# Reading a nanobody interface on the HicB antitoxin

The surface in question runs across strands, loops and a helical face of a HicB family antitoxin, from a type II toxin-antitoxin system of Enterobacterales. Our binder is a 126-residue nanobody. All structures and binding effects here are computed, and only experiments could confirm them.

Target: MRIKMKVQNIMVVAGLPAVISYEPEIGMFRGKFLGLSGYCDFISDSIQGLQDEGEISLHEYLEDCSASGIEPYAGQEKLLQIT

Starting nanobody: EVQLVESGGGLVQAGDSLRLSCTASGRTFGLRQMAWFRQAPGKEREFVSVIYIRVGLTDYADSVRGRFSISADSAKNTVYLQMNSLKPEDTAVYYCAVAPSYRVPTTYEEDEFAHWGQGTQVTVSS

Modelled complex:
Amino acid sequence: MRIKMKVQNIMVVAGLPAVISYEPEIGMFRGKFLGLSGYCDFISDSIQGLQDEGEISLHEYLEDCSASGIEPYAGQEKLLQIT
Amino acid sequence: EVQLVESGGGLVQAGDSLRLSCTASGRTFGLRQMAWFRQAPGKEREFVSVIYIRVGLTDYADSVRGRFSISADSAKNTVYLQMNSLKPEDTAVYYCAVAPSYRVPTTYEEDEFAHWGQGTQVTVSS
Repeated sequence: MRIKMKVQNIMVVAGLPAVISYEPEIGMFRGKFLGLSGYCDFISDSIQGLQDEGEISLHEYLEDCSASGIEPYAGQEKLLQIT
Repeated sequence: EVQLVESGGGLVQAGDSLRLSCTASGRTFGLRQMAWFRQAPGKEREFVSVIYIRVGLTDYADSVRGRFSISADSAKNTVYLQMNSLKPEDTAVYYCAVAPSYRVPTTYEEDEFAHWGQGTQVTVSS
């Protein structure tokens, strides 16, 4: 069994919380929005660039949900906090 | 919906170069991550290269790193794979694939990609 130790960094992008991680195999920062019903993530080579990429990613996700008739948000009480 | 068409495959000799093209049509707004995969006879389809178009970053399978180069021409909705120093083990059907615009491939597994081309055959003789 592999033991996982997580430290989550939360950044607000386009008014929504996203968890930020570094992906060493591709040398990039990755953001993943919290509180959505589906996958919506984004990538940049800098923390500043994550703001721009996250705004674009969220816009495309919301447009796809709207076109598909899918509820884009999960319940707010489902946010996870790991210390 | 997006359609992907690969071209540029063929029969070449070891040491030769080829350039593959993948042209996207249909709904091409927001295309951000496009990749090449390949499948040799009797083997599973494997990752070759990916381009993250908006951030200008590329990644490669270890077996092709330094020999293959991926690039994009956004004005033409086209992604290229320049294949240099070809080896017989590069013989495969090469597939173009695109991820959803809001999904970042990190494992390069096939399920991270939403649309696939029909493939183009590359054959490298010794």

Numbering is sequential along each chain, not by an antibody scheme. Mutations always belong to the binder, and the residues they contact belong to the target. Each design is compared with the current lead, initially the starting nanobody.

## Design 1

Q: R103, in CDR3, rests against target Y39. Is R103K affinity-enhancing, affinity-reducing or neutral?

A: Affinity-enhancing, by prediction, and it becomes the lead. Lysine keeps Y39, while binder Y102 gains C40. Perhaps the slimmer side chain lets the loop settle.

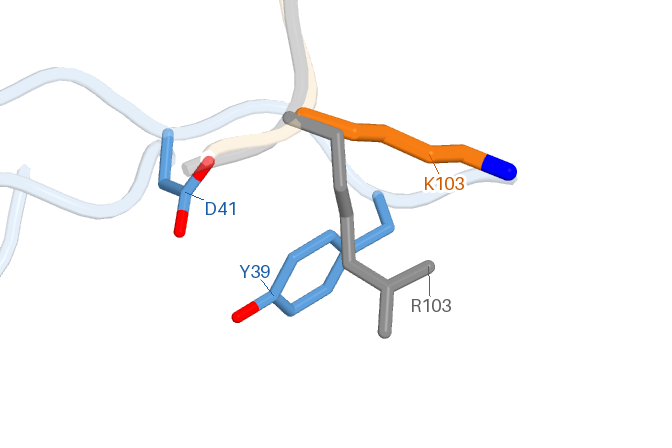
R103K beside target Y39 and D41, with the old side chain gray, the new one orange and target residues blue. Throughout, dashed lines are the polar contacts of just the one model drawn; the text goes by what most predictions agree on, which may be fewer bonds.

## Design 2

Q: K103 lies against Y39. What is the net effect of K103V?

A: A predicted loss. Valine, probably too short, leaves Y39, and binder V104 loses its backbone hydrogen bond to D41.

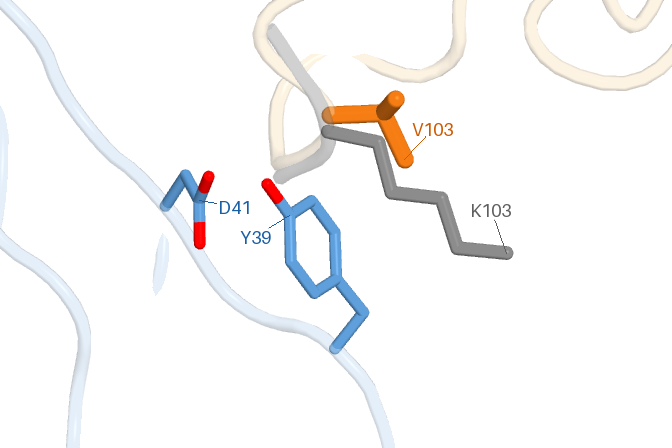
K103V with target Y39 and D41.

## Design 3

Q: V104, in CDR3, packs against D41, F42 and I43, its backbone bonding to D41. Does V104K make a poorer binder?

A: Yes, far poorer in the model, with no reliable pose. A long, charged side chain probably suits this snug, partly hydrophobic spot badly.

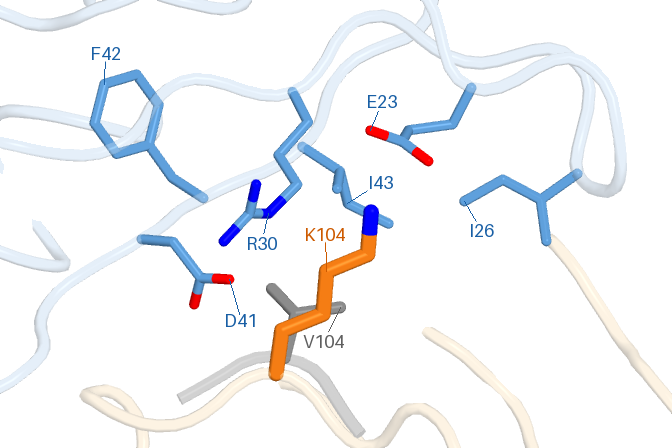
V104K laid onto the earlier pose, near target D41, F42 and I43.

## Design 4

Q: Y102 touches C40, S57, E60, Y61 and D64, and hydrogen-bonds to D64 and the D41 backbone. Imagine Y102I: how would affinity compare?

A: It is predicted to be lower. Isoleucine keeps the backbone bond but loses S57 and D64, suggesting that a ring covers the helix better.

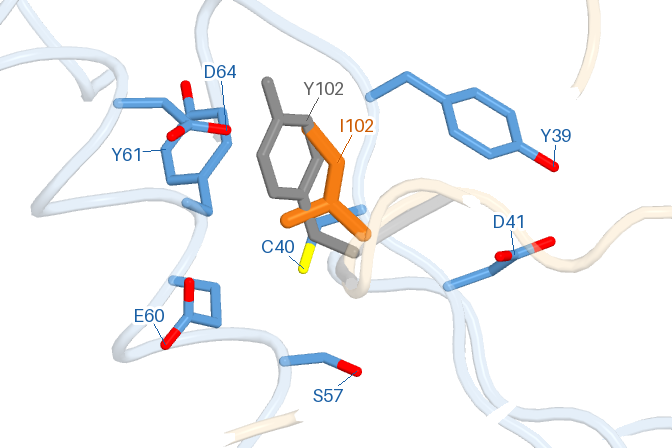
Y102I with target D41, S57, Y61 and D64.

## Design 5

Q: F29 touches H59, R32 forms a salt bridge with E53, Y52 touches I43, and S101 touches E60. Is combining F29M, R32F, Y52W and S101N likely to harm binding?

A: Yes, the predicted harm is large, and no convincing pose emerges. With all three CDRs altered, we cannot blame any one mutation.

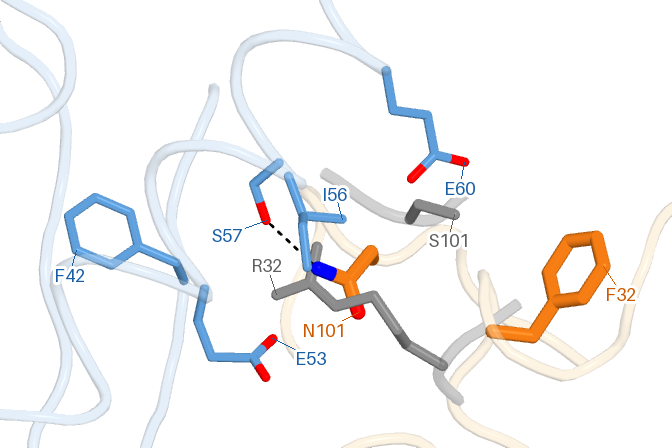
S101N and R32F near target E53, S57 and E60.

## Design 6

Q: L57, in CDR2, contacts I26 and M28, while K103 contacts Y39. Does L57W with K103Y retain less affinity?

A: No, predicted affinity is about the same, and the lead stands. Tryptophan adds a hydrogen bond to the I26 backbone, but tyrosine leaves Y39 and binder V55 loses I43. These changes may cancel.

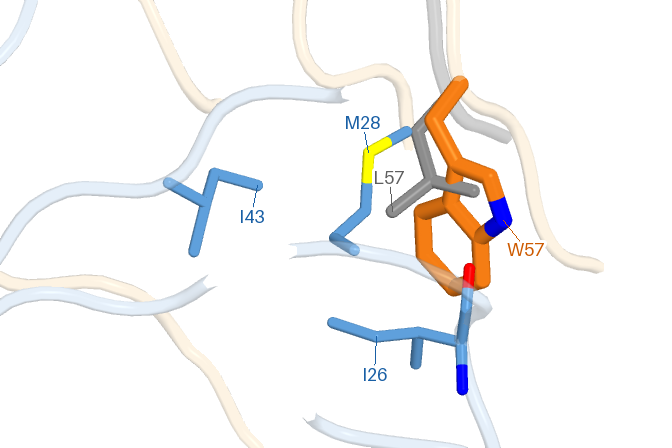
L57W with target I26, M28 and I43.

## Design 7

Q: L31 and Q33 make no lasting contact, Y102 lies on the helix, and K103 meets Y39. How would you categorise L31G, Q33E, Y102H and K103E together?

A: As affinity-reducing in the model. Histidine keeps the D41 and D64 bonds but loses C40 and E60, and binder R32 loses its E53 salt bridge. Added negative charge may also suit this acidic surface poorly.

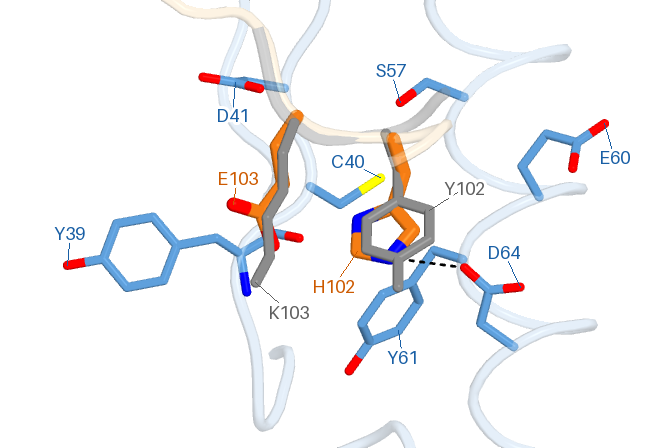
Y102H and K103E near target Y39, D41 and D64.

## Design 8

Q: R27 forms a salt bridge with E63, R32 and R54 pair with E53, and S101 touches E60. What is the net effect of R27F, R32Y, R54K and S101Y?

A: A large predicted loss, with no dependable pose. Trading positive charge for bulky rings beside acidic residues is a plausible cause.

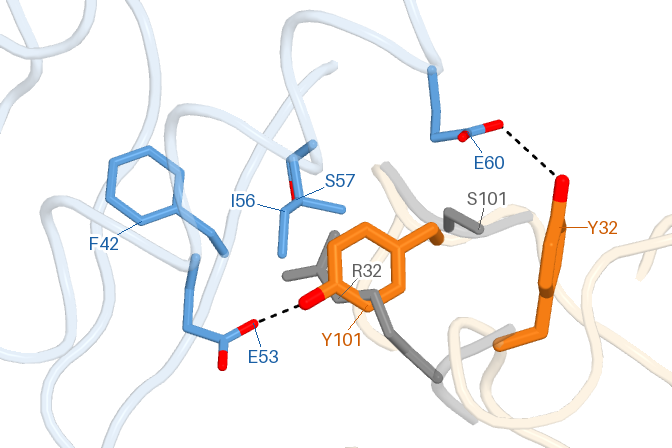
S101Y and R32Y near target E53, S57 and E60.

## Design 9

Q: F29, in CDR1, touches H59, and K103 touches Y39. Does F29V with K103G make a poorer binder?

A: Yes, by prediction. The pose shifts, valine meets D64, and binder R32 trades E53 for E60. Glycine only grazes Y39 and D41, which may contribute.

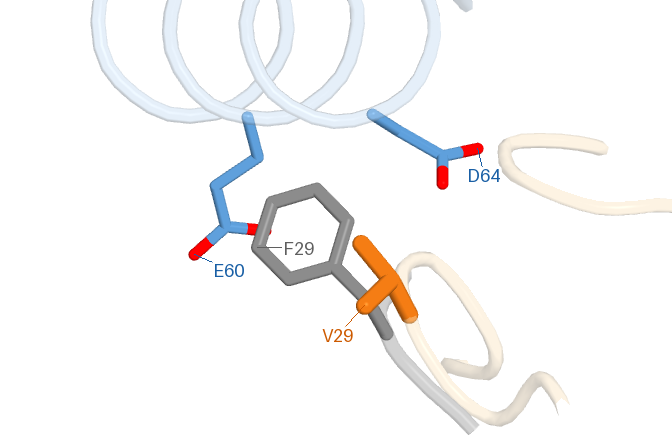
F29V near target E60 and D64, with the old binder laid onto the new pose.

## Design 10

Q: Y102 spans the helix from S57 to D64, and K103 meets Y39. With Y102N and K103M, how would affinity compare?

A: It is predicted to be far lower. Methionine holds Y39, but asparagine abandons E60, Y61 and D64, and binder V104 loses its D41 bond. The missing ring is a likely factor.

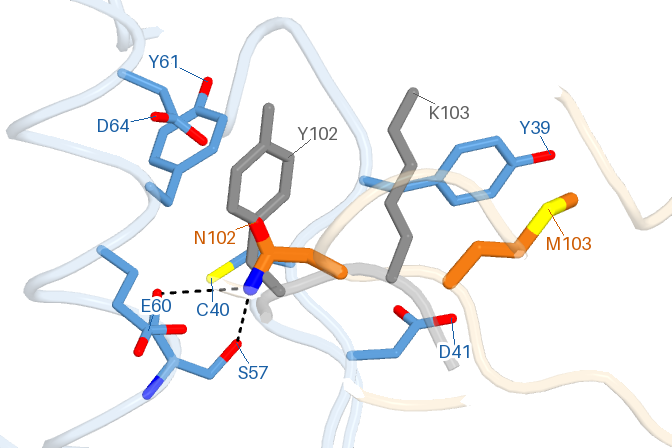
Y102N and K103M near target Y39, Y61 and D64.

## Design 11

Q: Y102 hydrogen-bonds to D64, while T106 has no steady partner. Is Y102F with T106I likely to be harmful?

A: No, it is predicted to help, and both mutations enter the lead. In a shifted pose, phenylalanine contacts Y39, E60, Y61 and D64, keeping the D41 backbone bond, and isoleucine reaches E23 and R30. Binder R27 now pairs with D64, and R32 with E60. The hydroxyl seems dispensable, though neither mutation is tested alone.

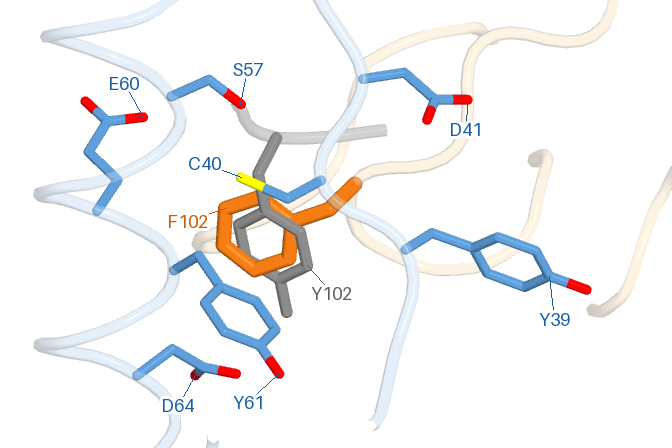
Y102F with target Y39, E60, Y61 and D64.

## Design 12

Q: R27 bonds to D64 and S68, R54 pairs with E53, P100 touches Y39, and S101 grazes it. Do R27S, R54V, P100I and S101I leave less affinity?

A: Yes, far less in the model. Both isoleucines stay near Y39, but the salt bridges from positions 27 and 54 vanish, plausibly explaining the drop.

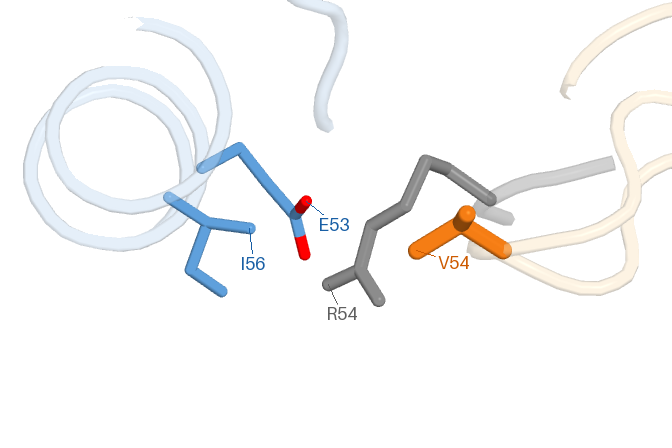
R54V with target E53 and I56.

## Design 13

Q: V104 packs against D41 and I43, its backbone bonding to R30 and D41. How would you categorise V104Y?

A: As strongly affinity-reducing, by prediction. The backbone bonds survive, but the pose shifts and tyrosine lies against E23, I26 and R30 instead. The ring is probably too large for valine's place.

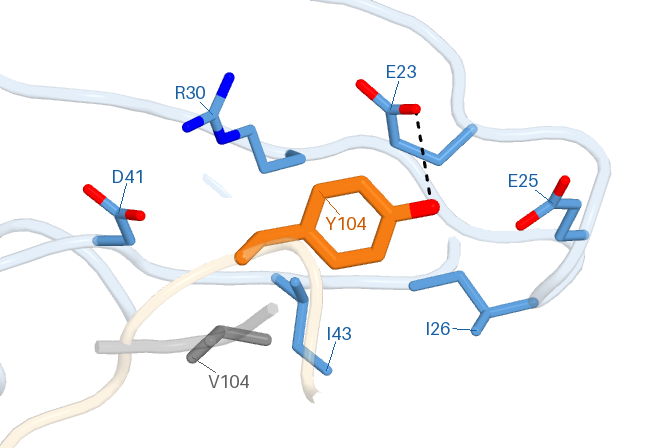
V104Y with target E23, I26, R30 and I43.

## Design 14

Q: R32 forms a salt bridge with E60, while Q33 has no steady partner. What is the net effect of R32T with Q33N?

A: A predicted gain, giving us a new lead. Neither new residue holds the target, although binder V104 gains F42. The contacts do not really explain this result.

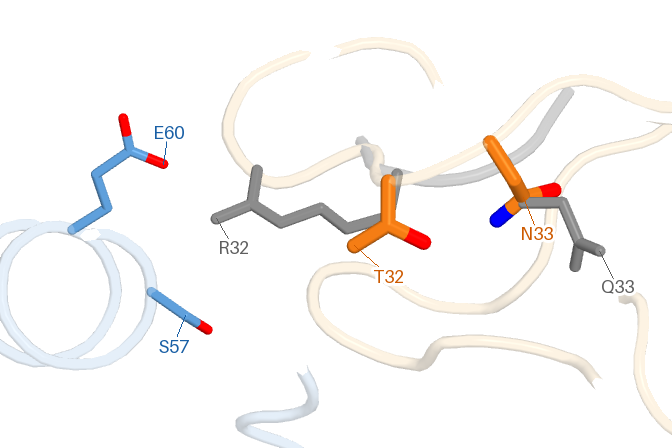
R32T and Q33N near target S57 and E60.

## Design 15

Q: F29 touches E60 and D64, Y52 touches M28 and I43, R54 pairs with E53, and F102 lies on the helix. Do F29K, Y52V, R54N and F102D make a poorer binder?

A: Yes, far poorer by prediction, with no trustworthy pose. Aspartate near E60 and D64 may be repelled, but three rings and a salt bridge also disappear.

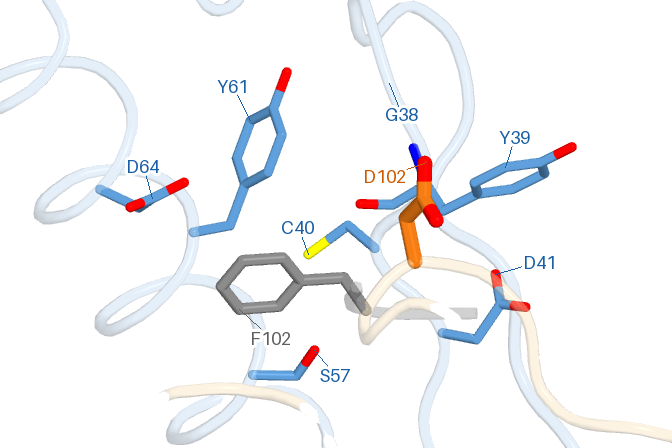
F102D laid onto the earlier pose, near target D41, Y61 and D64.

## Design 16

Q: T32 and P105 lack steady contacts, S101 grazes Y39, and V104 packs against R30, D41, F42 and I43. With T32R, S101L, V104I and P105V, how would affinity compare?

A: It is predicted to be higher, and all four join the lead. Arginine regains E60 and hydrogen-bonds to S57, while L101 and V105 make little or no contact. Isoleucine keeps valine's partners and may fill the space better, but credit belongs to the set.

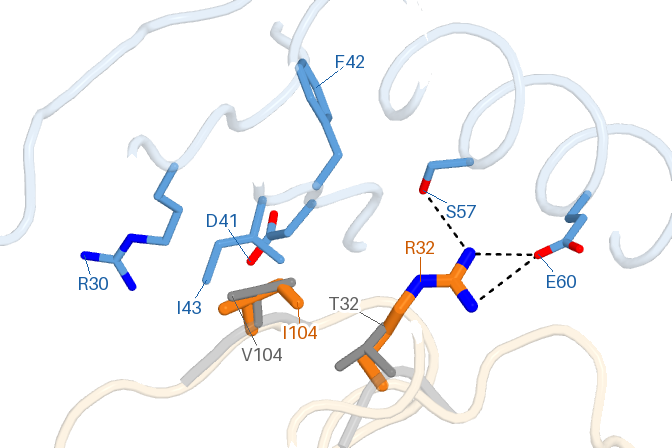
V104I and T32R near target F42, I43, S57 and E60.

## Design 17

Q: K103 touches Y39, and I106 touches E23 and R30. Is K103Y with I106T likely to be harmful?

A: Yes, the model expects harm. Both positions keep their partners, so the reason is unclear, although binder R32 loses its S57 bond.

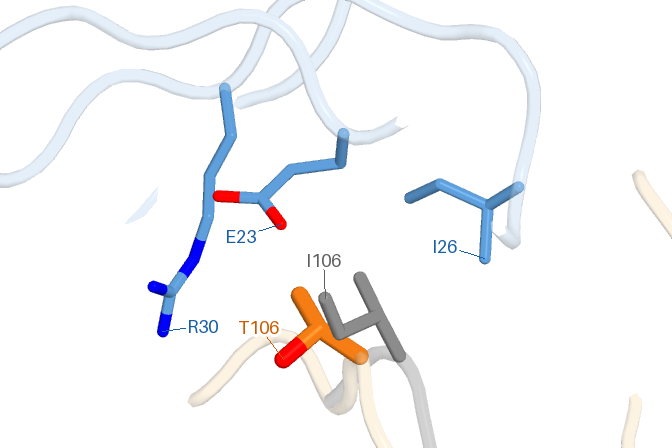
I106T with target E23, I26 and R30.

## Design 18

Q: F29 grazes the helix, P100 touches Y39, L101 grazes it, and F102 contacts Y39, E60, Y61 and D64. Do F29L, P100L, L101P and F102I leave less affinity?

A: Yes, less by prediction. L29 settles against E60, E63 and D64, but I102 trades Y39 and D64 for C40 and S57. As in design 4, losing the ring may matter.

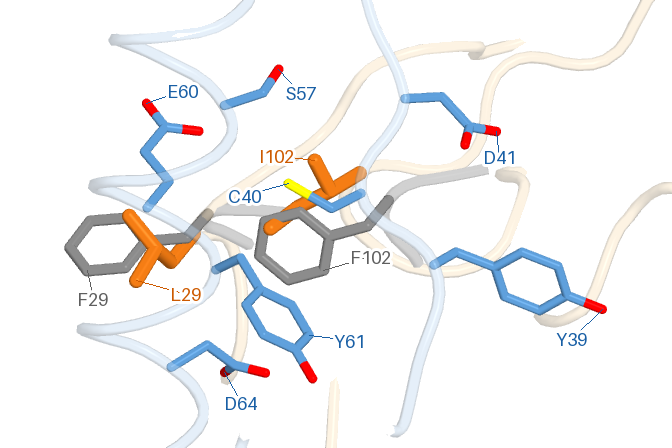
F102I and F29L near target Y39, E60, Y61 and D64.

## What this target wants

Design 16 is the best overall, predicted to bind far better than the start. It carries Q33N, S101L, Y102F, R103K, V104I, P105V and T106I.

Final nanobody: EVQLVESGGGLVQAGDSLRLSCTASGRTFGLRNMAWFRQAPGKEREFVSVIYIRVGLTDYADSVRGRFSISADSAKNTVYLQMNSLKPEDTAVYYCAVAPLFKIVITYEEDEFAHWGQGTQVTVSS

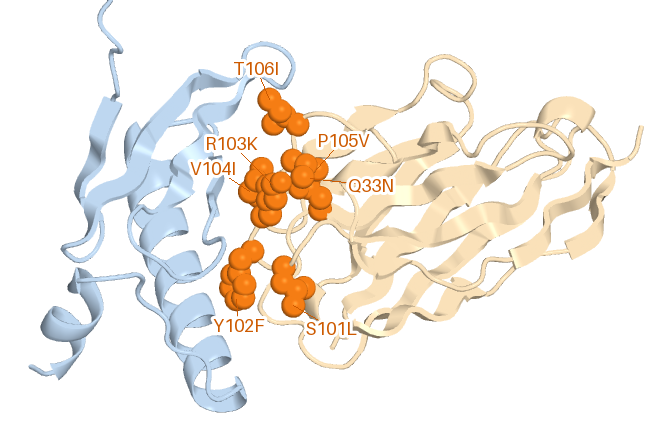
The final complex, with the target pale blue, the binder pale orange and side chains that differ from the start as orange spheres.

The predictions favor a CDR3 whose backbone hydrogen-bonds to target D41 and R30. They prefer phenylalanine or tyrosine at binder position 102 against the helix, lysine at 103 beside Y39, and valine or isoleucine at 104 against F42 and I43. The best design also places I106 against target E23 and R30.

Around this core, binder Y52, V55 and L57 cover the target's hydrophobic I26, M28 and I43. Binder R27 and R54 pair with target D64 and E53, while the salt bridge from binder R32 appears optional.

The predictions argue against lysine or tyrosine at 104, non-aromatic residues at 102 and very short ones at 103. More tentatively, since these changes came in groups, they discourage adding acidic residues or removing the arginines at 27 and 54.